Target, a polymer-forming cytoskeletal protein from Methanosarcinaceae: MDKRFIKYHPETNTYIVRRKAFFEESVRIDGNMIIGSGANFWKDLEVTGSLELGKASLVKGSVKAGDALISTRCEIRGNVDVGHNLTMLDNVEVAGHAICGNQMSIRPGCKVSFAKAEKALELVGKVDIKEIESGTKLIVRSDM

Starting nanobody, numbered sequentially rather than by an antibody scheme: EVQLVESGGGLVQAGGSLRLSCVASGITDGFESVAWYRQPPGNERDWVATISHLRIKYADSVKGRFTVSRDNAKNTLYLQMNSLEPEDTATYYCWDIFDDIWGQGTLVTVSS

Co-folded model of the target and the binder:
Amino acid sequence: MDKRFIKYHPETNTYIVRRKAFFEESVRIDGNMIIGSGANFWKDLEVTGSLELGKASLVKGSVKAGDALISTRCEIRGNVDVGHNLTMLDNVEVAGHAICGNQMSIRPGCKVSFAKAEKALELVGKVDIKEIESGTKLIVRSDM
Amino acid sequence: EVQLVESGGGLVQAGGSLRLSCVASGITDGFESVAWYRQPPGNERDWVATISHLRIKYADSVKGRFTVSRDNAKNTLYLQMNSLEPEDTATYYCWDIFDDIWGQGTLVTVSS
């Protein structure tokens, strides 16, 4: 793992990734990860704890995490698999599926091919989802 | 250039409250994840709290007494300190986690 852009904060078991960081290989960490804006992952990103992906970041592979917040204008070219809660802020694109084991919130402008949340799926405003898993509790809200 | 400026420090009696501010300038992308540290006189810098989008974490010594919050419109991070004790006397610093930038500090003195 290229550590030029990563600092470890032991008090919170958190890996901190600098803004505009660049990774050519898959990144896998055991802990939490907070990623600055404009980061670029050429392959997969896997975090056992919580993941915060900063605004306008790109992941060409897939994302796996325990909990995740995917910030505004991020693009995931693979899949997103989250153990518990997944939040996608405005204008996030997931080319593959987005699946989480608890609650999922999708804000306006997002585009997702397939969405599944085991407990509840909240859609805010206009979202482009091709398919939602049958049986998921769906909550639809207007964009305020 | 990114700069952080702490304010709100001063002299306060034990049991009292104080609210510190950390204002970021030179950041166009917002003030996303920040930590508070403190340095008691003659001692090393101690972690106090961290705030990010998903989580807020506190050191055990301040849990329940201190609260971190953020006003994104003002690019300002706050530290509300309640039930202050003389042991809380320190210079308090905010730290921009992503750019590894520290403020100049603001002194808090808690008298008995």

All structures and binding outcomes below are computer predictions, not measurements.

## Trial 1: Phe98Met

Incorporating Phe98Met is predicted to boost affinity greatly. In the binder's CDR3 loop, phenylalanine lies against target Ile16, Arg19, Ile34, Ile35 and Gly36. Methionine keeps Ile16, Ile34 and Gly36, and reaches Arg18 in place of the other two. Elsewhere, binder Thr50 meets target Thr12, and binder Arg55 loses a hydrogen bond to target Ser50. A flexible nonpolar chain may fit this isoleucine patch better than a rigid ring. This design becomes the current lead.

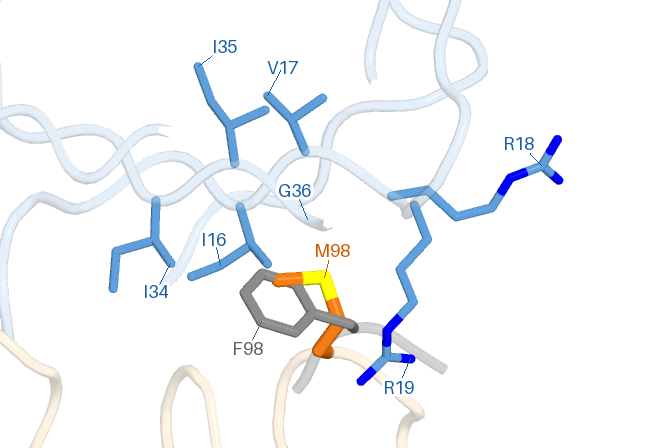
Phe98Met near target Ile16, Arg18 and Ile34, with the old side chain gray, the new one orange and target residues blue. Dashes in these pictures mark polar contacts in a single prediction; the description keeps to bonds found in a majority of the models.

## Trial 2: Arg55Lys

Applied to the current lead, Arg55Lys is predicted to be detrimental to binding. The CDR2 arginine rests on target Asn32 and Ser50, which lysine only grazes. Binder Thr50 and Met98 also lose their newly gained contacts. Since the charge is unchanged, looser packing is the likelier cause. The mutation is dropped.

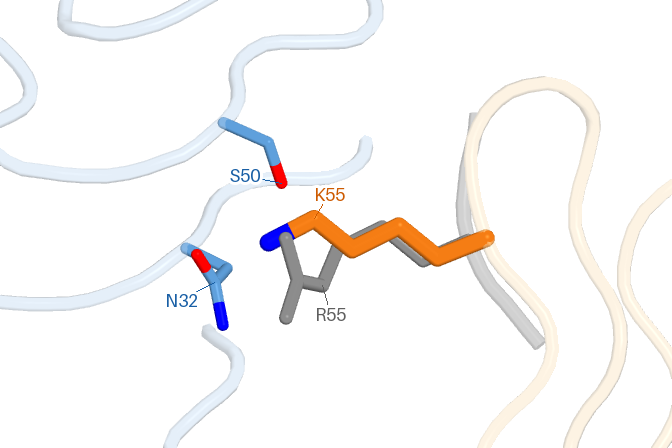
Arg55Lys beside target Asn32 and Ser50.

## Trial 3: Ser52His

When Ser52His is introduced, modelled binding is sharply weakened. This CDR2 serine touches target Ile34 and hydrogen-bonds to target Glu52. Histidine bonds to target Thr12 instead, and binder His53 and Leu54 both lose their backbone hydrogen bonds to Glu52. The bulky ring probably pushes the loop off that target strand, a cost that new contacts elsewhere do not repay. Serine stays.

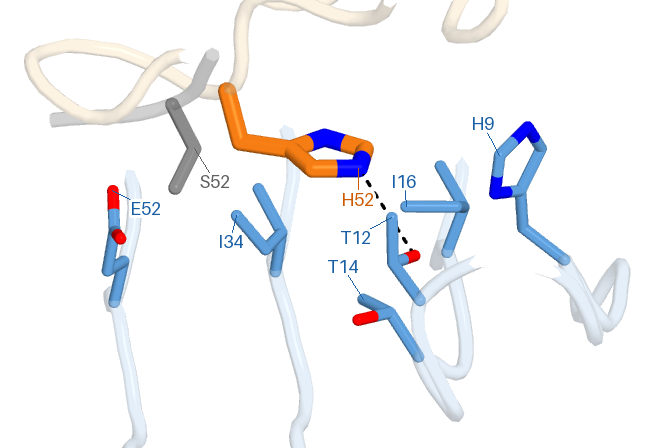
Ser52His with target Thr12, Ile34 and Glu52.

## Trial 4: Ser33Thr and Leu54Ile

Per the model, Ser33Thr with Leu54Ile probably lowers affinity. In CDR1, threonine settles against target Ile34, which serine only brushes. In CDR2, isoleucine keeps leucine's contacts with target Glu52 and Leu69 but misses Ala68. Binder Thr50 and Met98 also slip from target Thr12 and Arg18. The decline cannot be assigned to either mutation, and neither is kept.

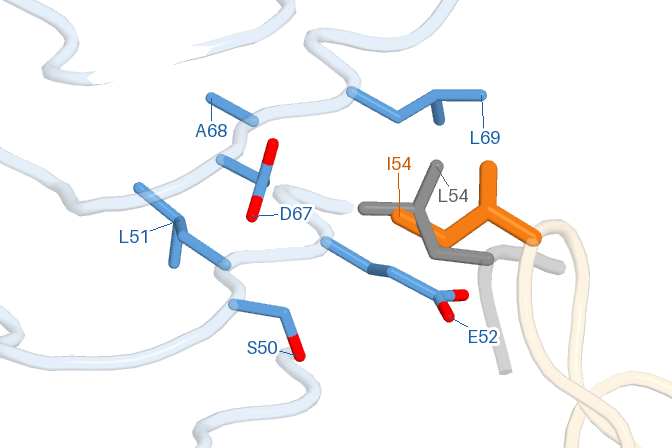
Leu54Ile with target Glu52, Ala68 and Leu69.

## Trial 5: Leu54Asp

Incorporating Leu54Asp is expected to reduce affinity severely. Leucine covers target Glu52, Ala68 and Leu69, whereas aspartate finds no lasting partner. The binder shifts, and its His53 loses the backbone hydrogen bond to target Glu52. A carboxylate likely suits neither the nonpolar surface nor the neighboring negative charge. Leucine is retained.

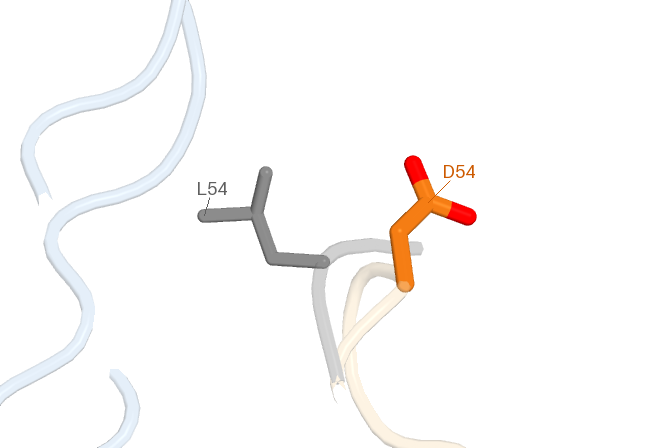
Leu54Asp, with the old binder laid onto the new pose.

## Trial 6: Arg55Ile

Applied to this binder, Arg55Ile is predicted to be highly beneficial for binding. Arginine contacts target Asn32 and Ser50; isoleucine contacts Asn32 and Thr12. Nearby, binder Leu54 now reaches target Ser50, and binder Lys57 hydrogen-bonds to the backbone of target Glu11. A compact, branched side chain seems to seat CDR2 better than either long, charged one. The current lead now carries Met98 and Ile55.

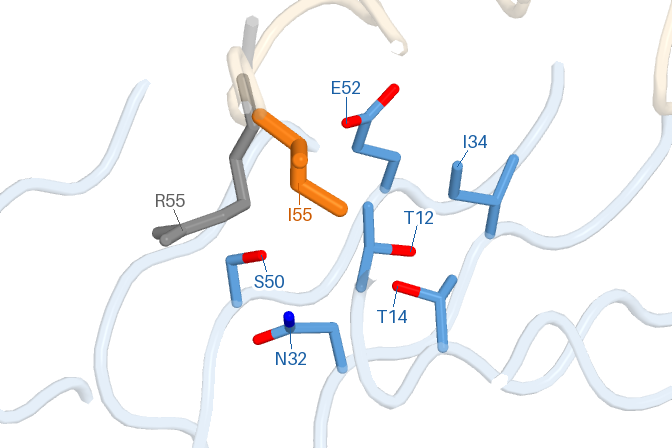
Arg55Ile among target Thr12, Asn32 and Ser50.

## Trial 7: Lys57Asp

When Lys57Asp is introduced into the current lead, predicted binding is weakened. This CDR2 lysine lies along target Thr12 and bonds to the Glu11 backbone, while aspartate hardly reaches either. Binder Asp29 also loses its hydrogen bond to target Ser37. Aspartate is probably too short, and it brings negative charge toward a glutamate. It is not adopted.

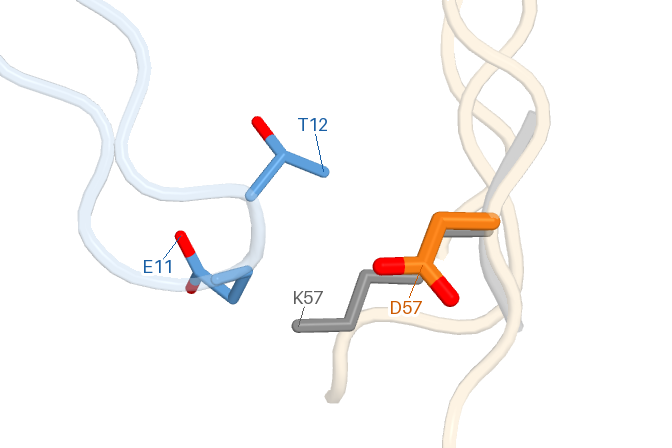
Lys57Asp beside target Glu11 and Thr12.

## Trial 8: Lys57Tyr

Per the model, Lys57Tyr probably lowers affinity for the target. Tyrosine stays on target Thr12 but trades the Glu11 backbone bond for a hydrogen bond to target Asn32. Binder Ile55 loses its packing against both Thr12 and Asn32, so the ring may be crowding out a useful neighbor. Lysine remains.

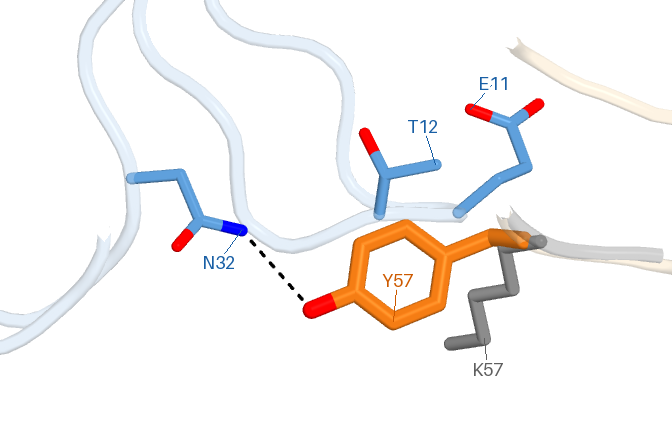
Lys57Tyr with target Glu11, Thr12 and Asn32.

## Trial 9: Ser33Ile and Ile97Gly

Incorporating Ser33Ile and Ile97Gly is predicted to boost affinity. Serine 33 touches only target Ile34, while isoleucine spans Ile16 and Ile34. In CDR3, glycine gives up Ile97's packing on target His9 and Ile16 and its backbone bond to Lys7. Binder Glu32 gains a salt bridge to target Arg19, and binder His53 another hydrogen bond to target Glu52. CDR1 may be taking over nonpolar surface that CDR3 vacates, though neither mutation can be credited alone. Both enter the current lead.

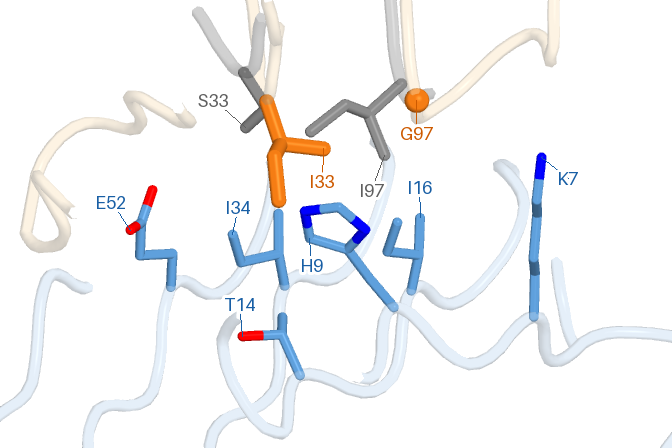
Ser33Ile and Ile97Gly with target Lys7, His9, Ile16 and Ile34.

## Trial 10: Asp100Ser

Applied to the current lead, Asp100Ser is predicted to be neutral for binding. The CDR3 aspartate rests against target Lys7 in a salt bridge, and serine substitutes a hydrogen bond. The charge pairing apparently adds little, perhaps because water competes for it. The current lead keeps Asp100.

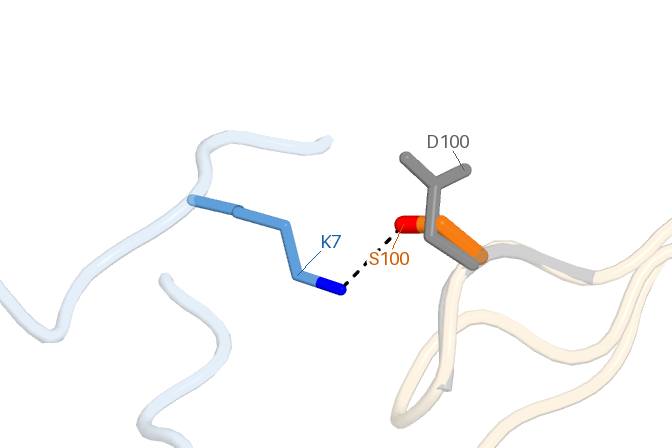
Asp100Ser beside target Lys7.

## Trial 11: Glu32Trp and Ile33Gly

When Glu32Trp and Ile33Gly are introduced together, computed binding is weakened. In CDR1, tryptophan forfeits the salt bridge to target Arg19 and lies on target Ile16 and Ile34, which position 33 no longer holds as glycine. The large ring may be a poor substitute for isoleucine on this patch, but the two effects are not separated. Both mutations are discarded.

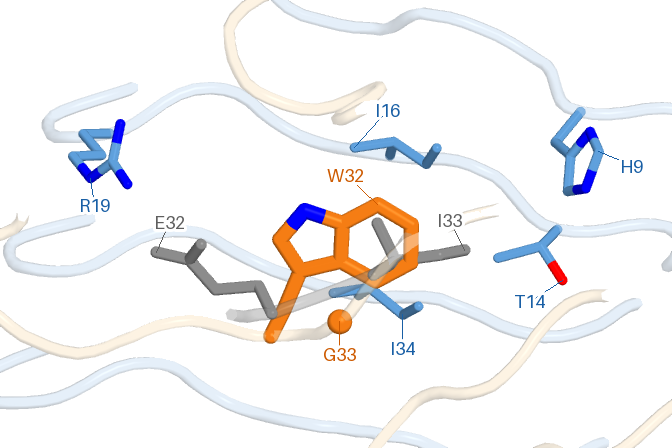
Glu32Trp and Ile33Gly with target Ile16, Arg19 and Ile34.

## Trial 12: Asp29Tyr

Per the model, Asp29Tyr probably does not alter affinity. This CDR1 aspartate forms a salt bridge with target Arg19 and a hydrogen bond with target Ser37. Tyrosine loses both but leans on Arg19. Aromatic rings often pair well with arginine, which may offset the loss. The current lead is unchanged.

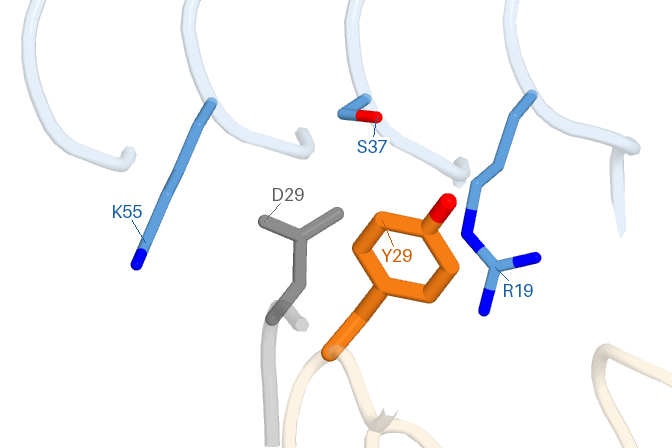
Asp29Tyr near target Arg19 and Ser37.

## Trial 13: Ser52Ala

Incorporating Ser52Ala is not expected to alter affinity. Alanine cannot make serine's hydrogen bond to target Glu52, yet the backbone bonds from binder His53 and Leu54 survive, and His53 gains packing on that glutamate. Set beside the histidine result, this suggests that small size matters more here than the hydroxyl. Ser52 stays in the binder.

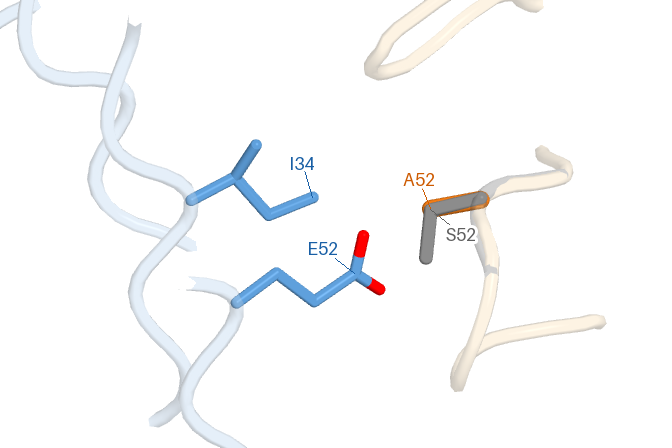
Ser52Ala with target Ile34 and Glu52.

## Trial 14: Glu32Gln

Applied to this binder, Glu32Gln is predicted to be neutral. Glutamine exchanges the salt bridge to target Arg19 for a hydrogen bond to the backbone of target Ile35, and binder His53 loses one hydrogen bond to target Glu52. The negative charge appears dispensable, at least when another polar contact replaces it. Glutamate is kept.

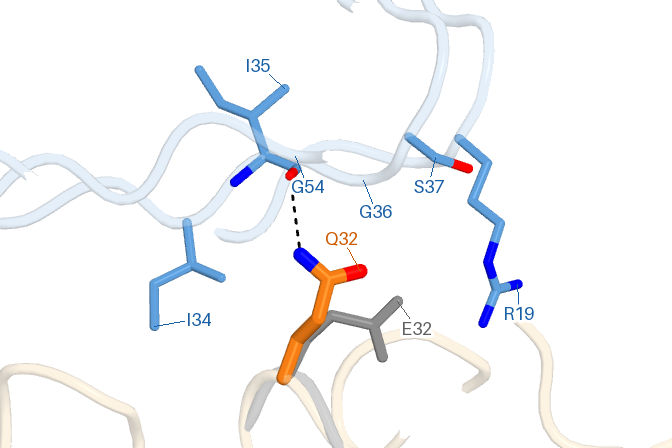
Glu32Gln near target Arg19 and Ile35.

## Trial 15: Leu54Pro

When Leu54Pro is introduced, modelled binding is weakened. Leucine now touches target Ser50, Glu52, Ala68 and Leu69; proline retains only Ser50. The hydrogen bonds from binder residues 52, 53 and 54 to target Glu52 all disappear. Proline has no backbone NH and restricts loop shape, which plausibly disrupts this network. It is set aside.

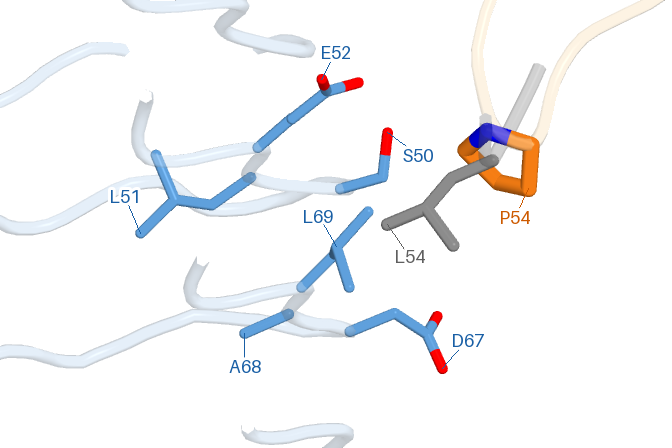
Leu54Pro with target Ser50, Glu52, Ala68 and Leu69.

## Trial 16: Leu54Ile

Per the model, Leu54Ile alone probably leaves affinity about the same. Isoleucine preserves the backbone bond to target Glu52 and the packing on Ser50, Glu52 and Ala68, while trading Leu69 for Asp67. Either branched nonpolar residue seems to serve. That casts suspicion on Ser33Thr in trial 4, but the binder has changed since then, so the question stays open. The current lead keeps leucine.

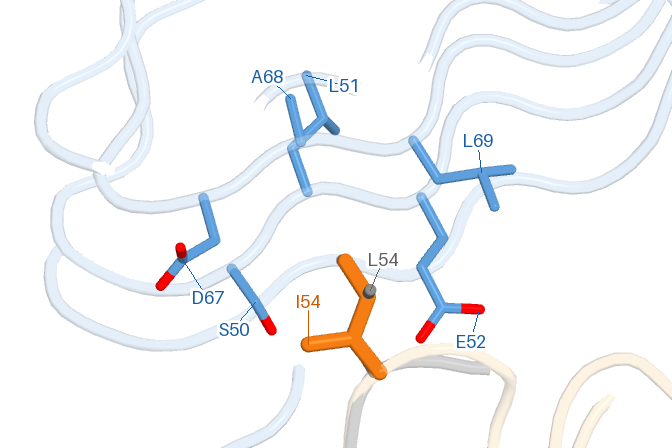
Leu54Ile with target Ser50, Glu52, Asp67, Ala68 and Leu69.

## Trial 17: Asp100Arg

Incorporating Asp100Arg is predicted to leave affinity essentially unchanged. Arginine loses the salt bridge to target Lys7 but still lies against it, and binder Met98 picks up target Val17. Tolerance of even a reversed charge suggests that this ion pair contributes little. The mutation is not carried forward.

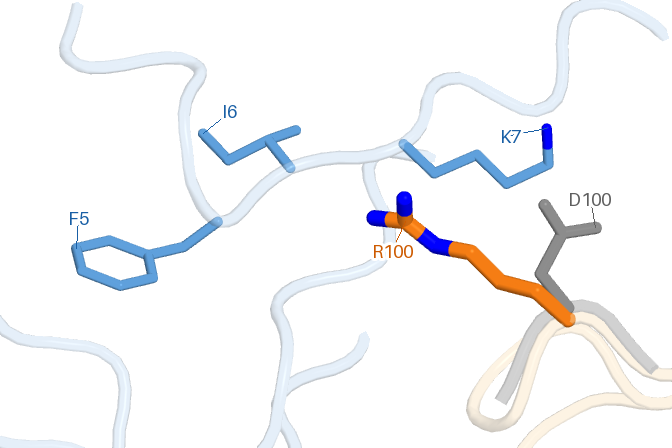
Asp100Arg beside target Lys7.

## What the target wants

The best design is that of trial 9, carrying Ser33Ile, Arg55Ile, Ile97Gly and Phe98Met. It is predicted to bind far better than the starting nanobody, with a confidently modelled interface.

Final sequence: EVQLVESGGGLVQAGGSLRLSCVASGITDGFEIVAWYRQPPGNERDWVATISHLIIKYADSVKGRFTVSRDNAKNTLYLQMNSLEPEDTATYYCWDGMDDIWGQGTLVTVSS

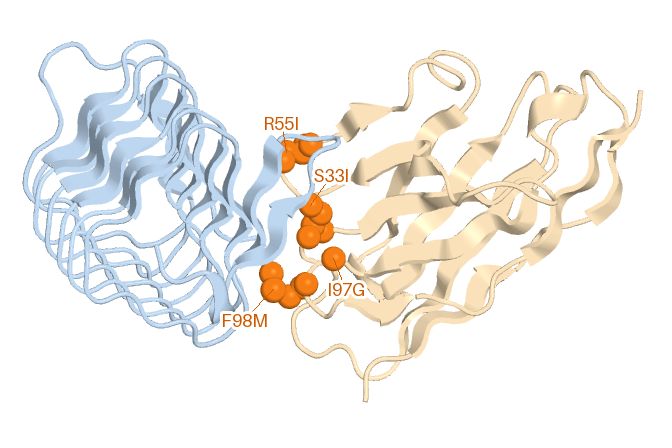
The whole final complex, with the target pale blue, the binder pale orange and side chains that differ from the start as orange spheres.

The predictions favor medium-sized nonpolar side chains around target Ile16 and Ile34: methionine at binder position 98, and isoleucine at 33, whose benefit is seen only together with Gly97. Binder Trp47, Thr50 and Trp95 add contacts around target His9, Glu11 and Thr12, but are untested.

They also favor a CDR2 whose backbone at positions 53 and 54 hydrogen-bonds to target Glu52. That appears to call for serine or alanine at binder position 52 and leucine or isoleucine at 54. Isoleucine is preferred at 55, against target Thr12 and Asn32, and lysine at 57, reaching the target's Glu11 backbone.

The salt bridges from binder positions 29, 32 and 100 each look replaceable. What the predictions disfavor lies mostly in CDR2: a bulky ring at 52, aspartate or proline at 54, a long positive side chain at 55, and aspartate or tyrosine at 57.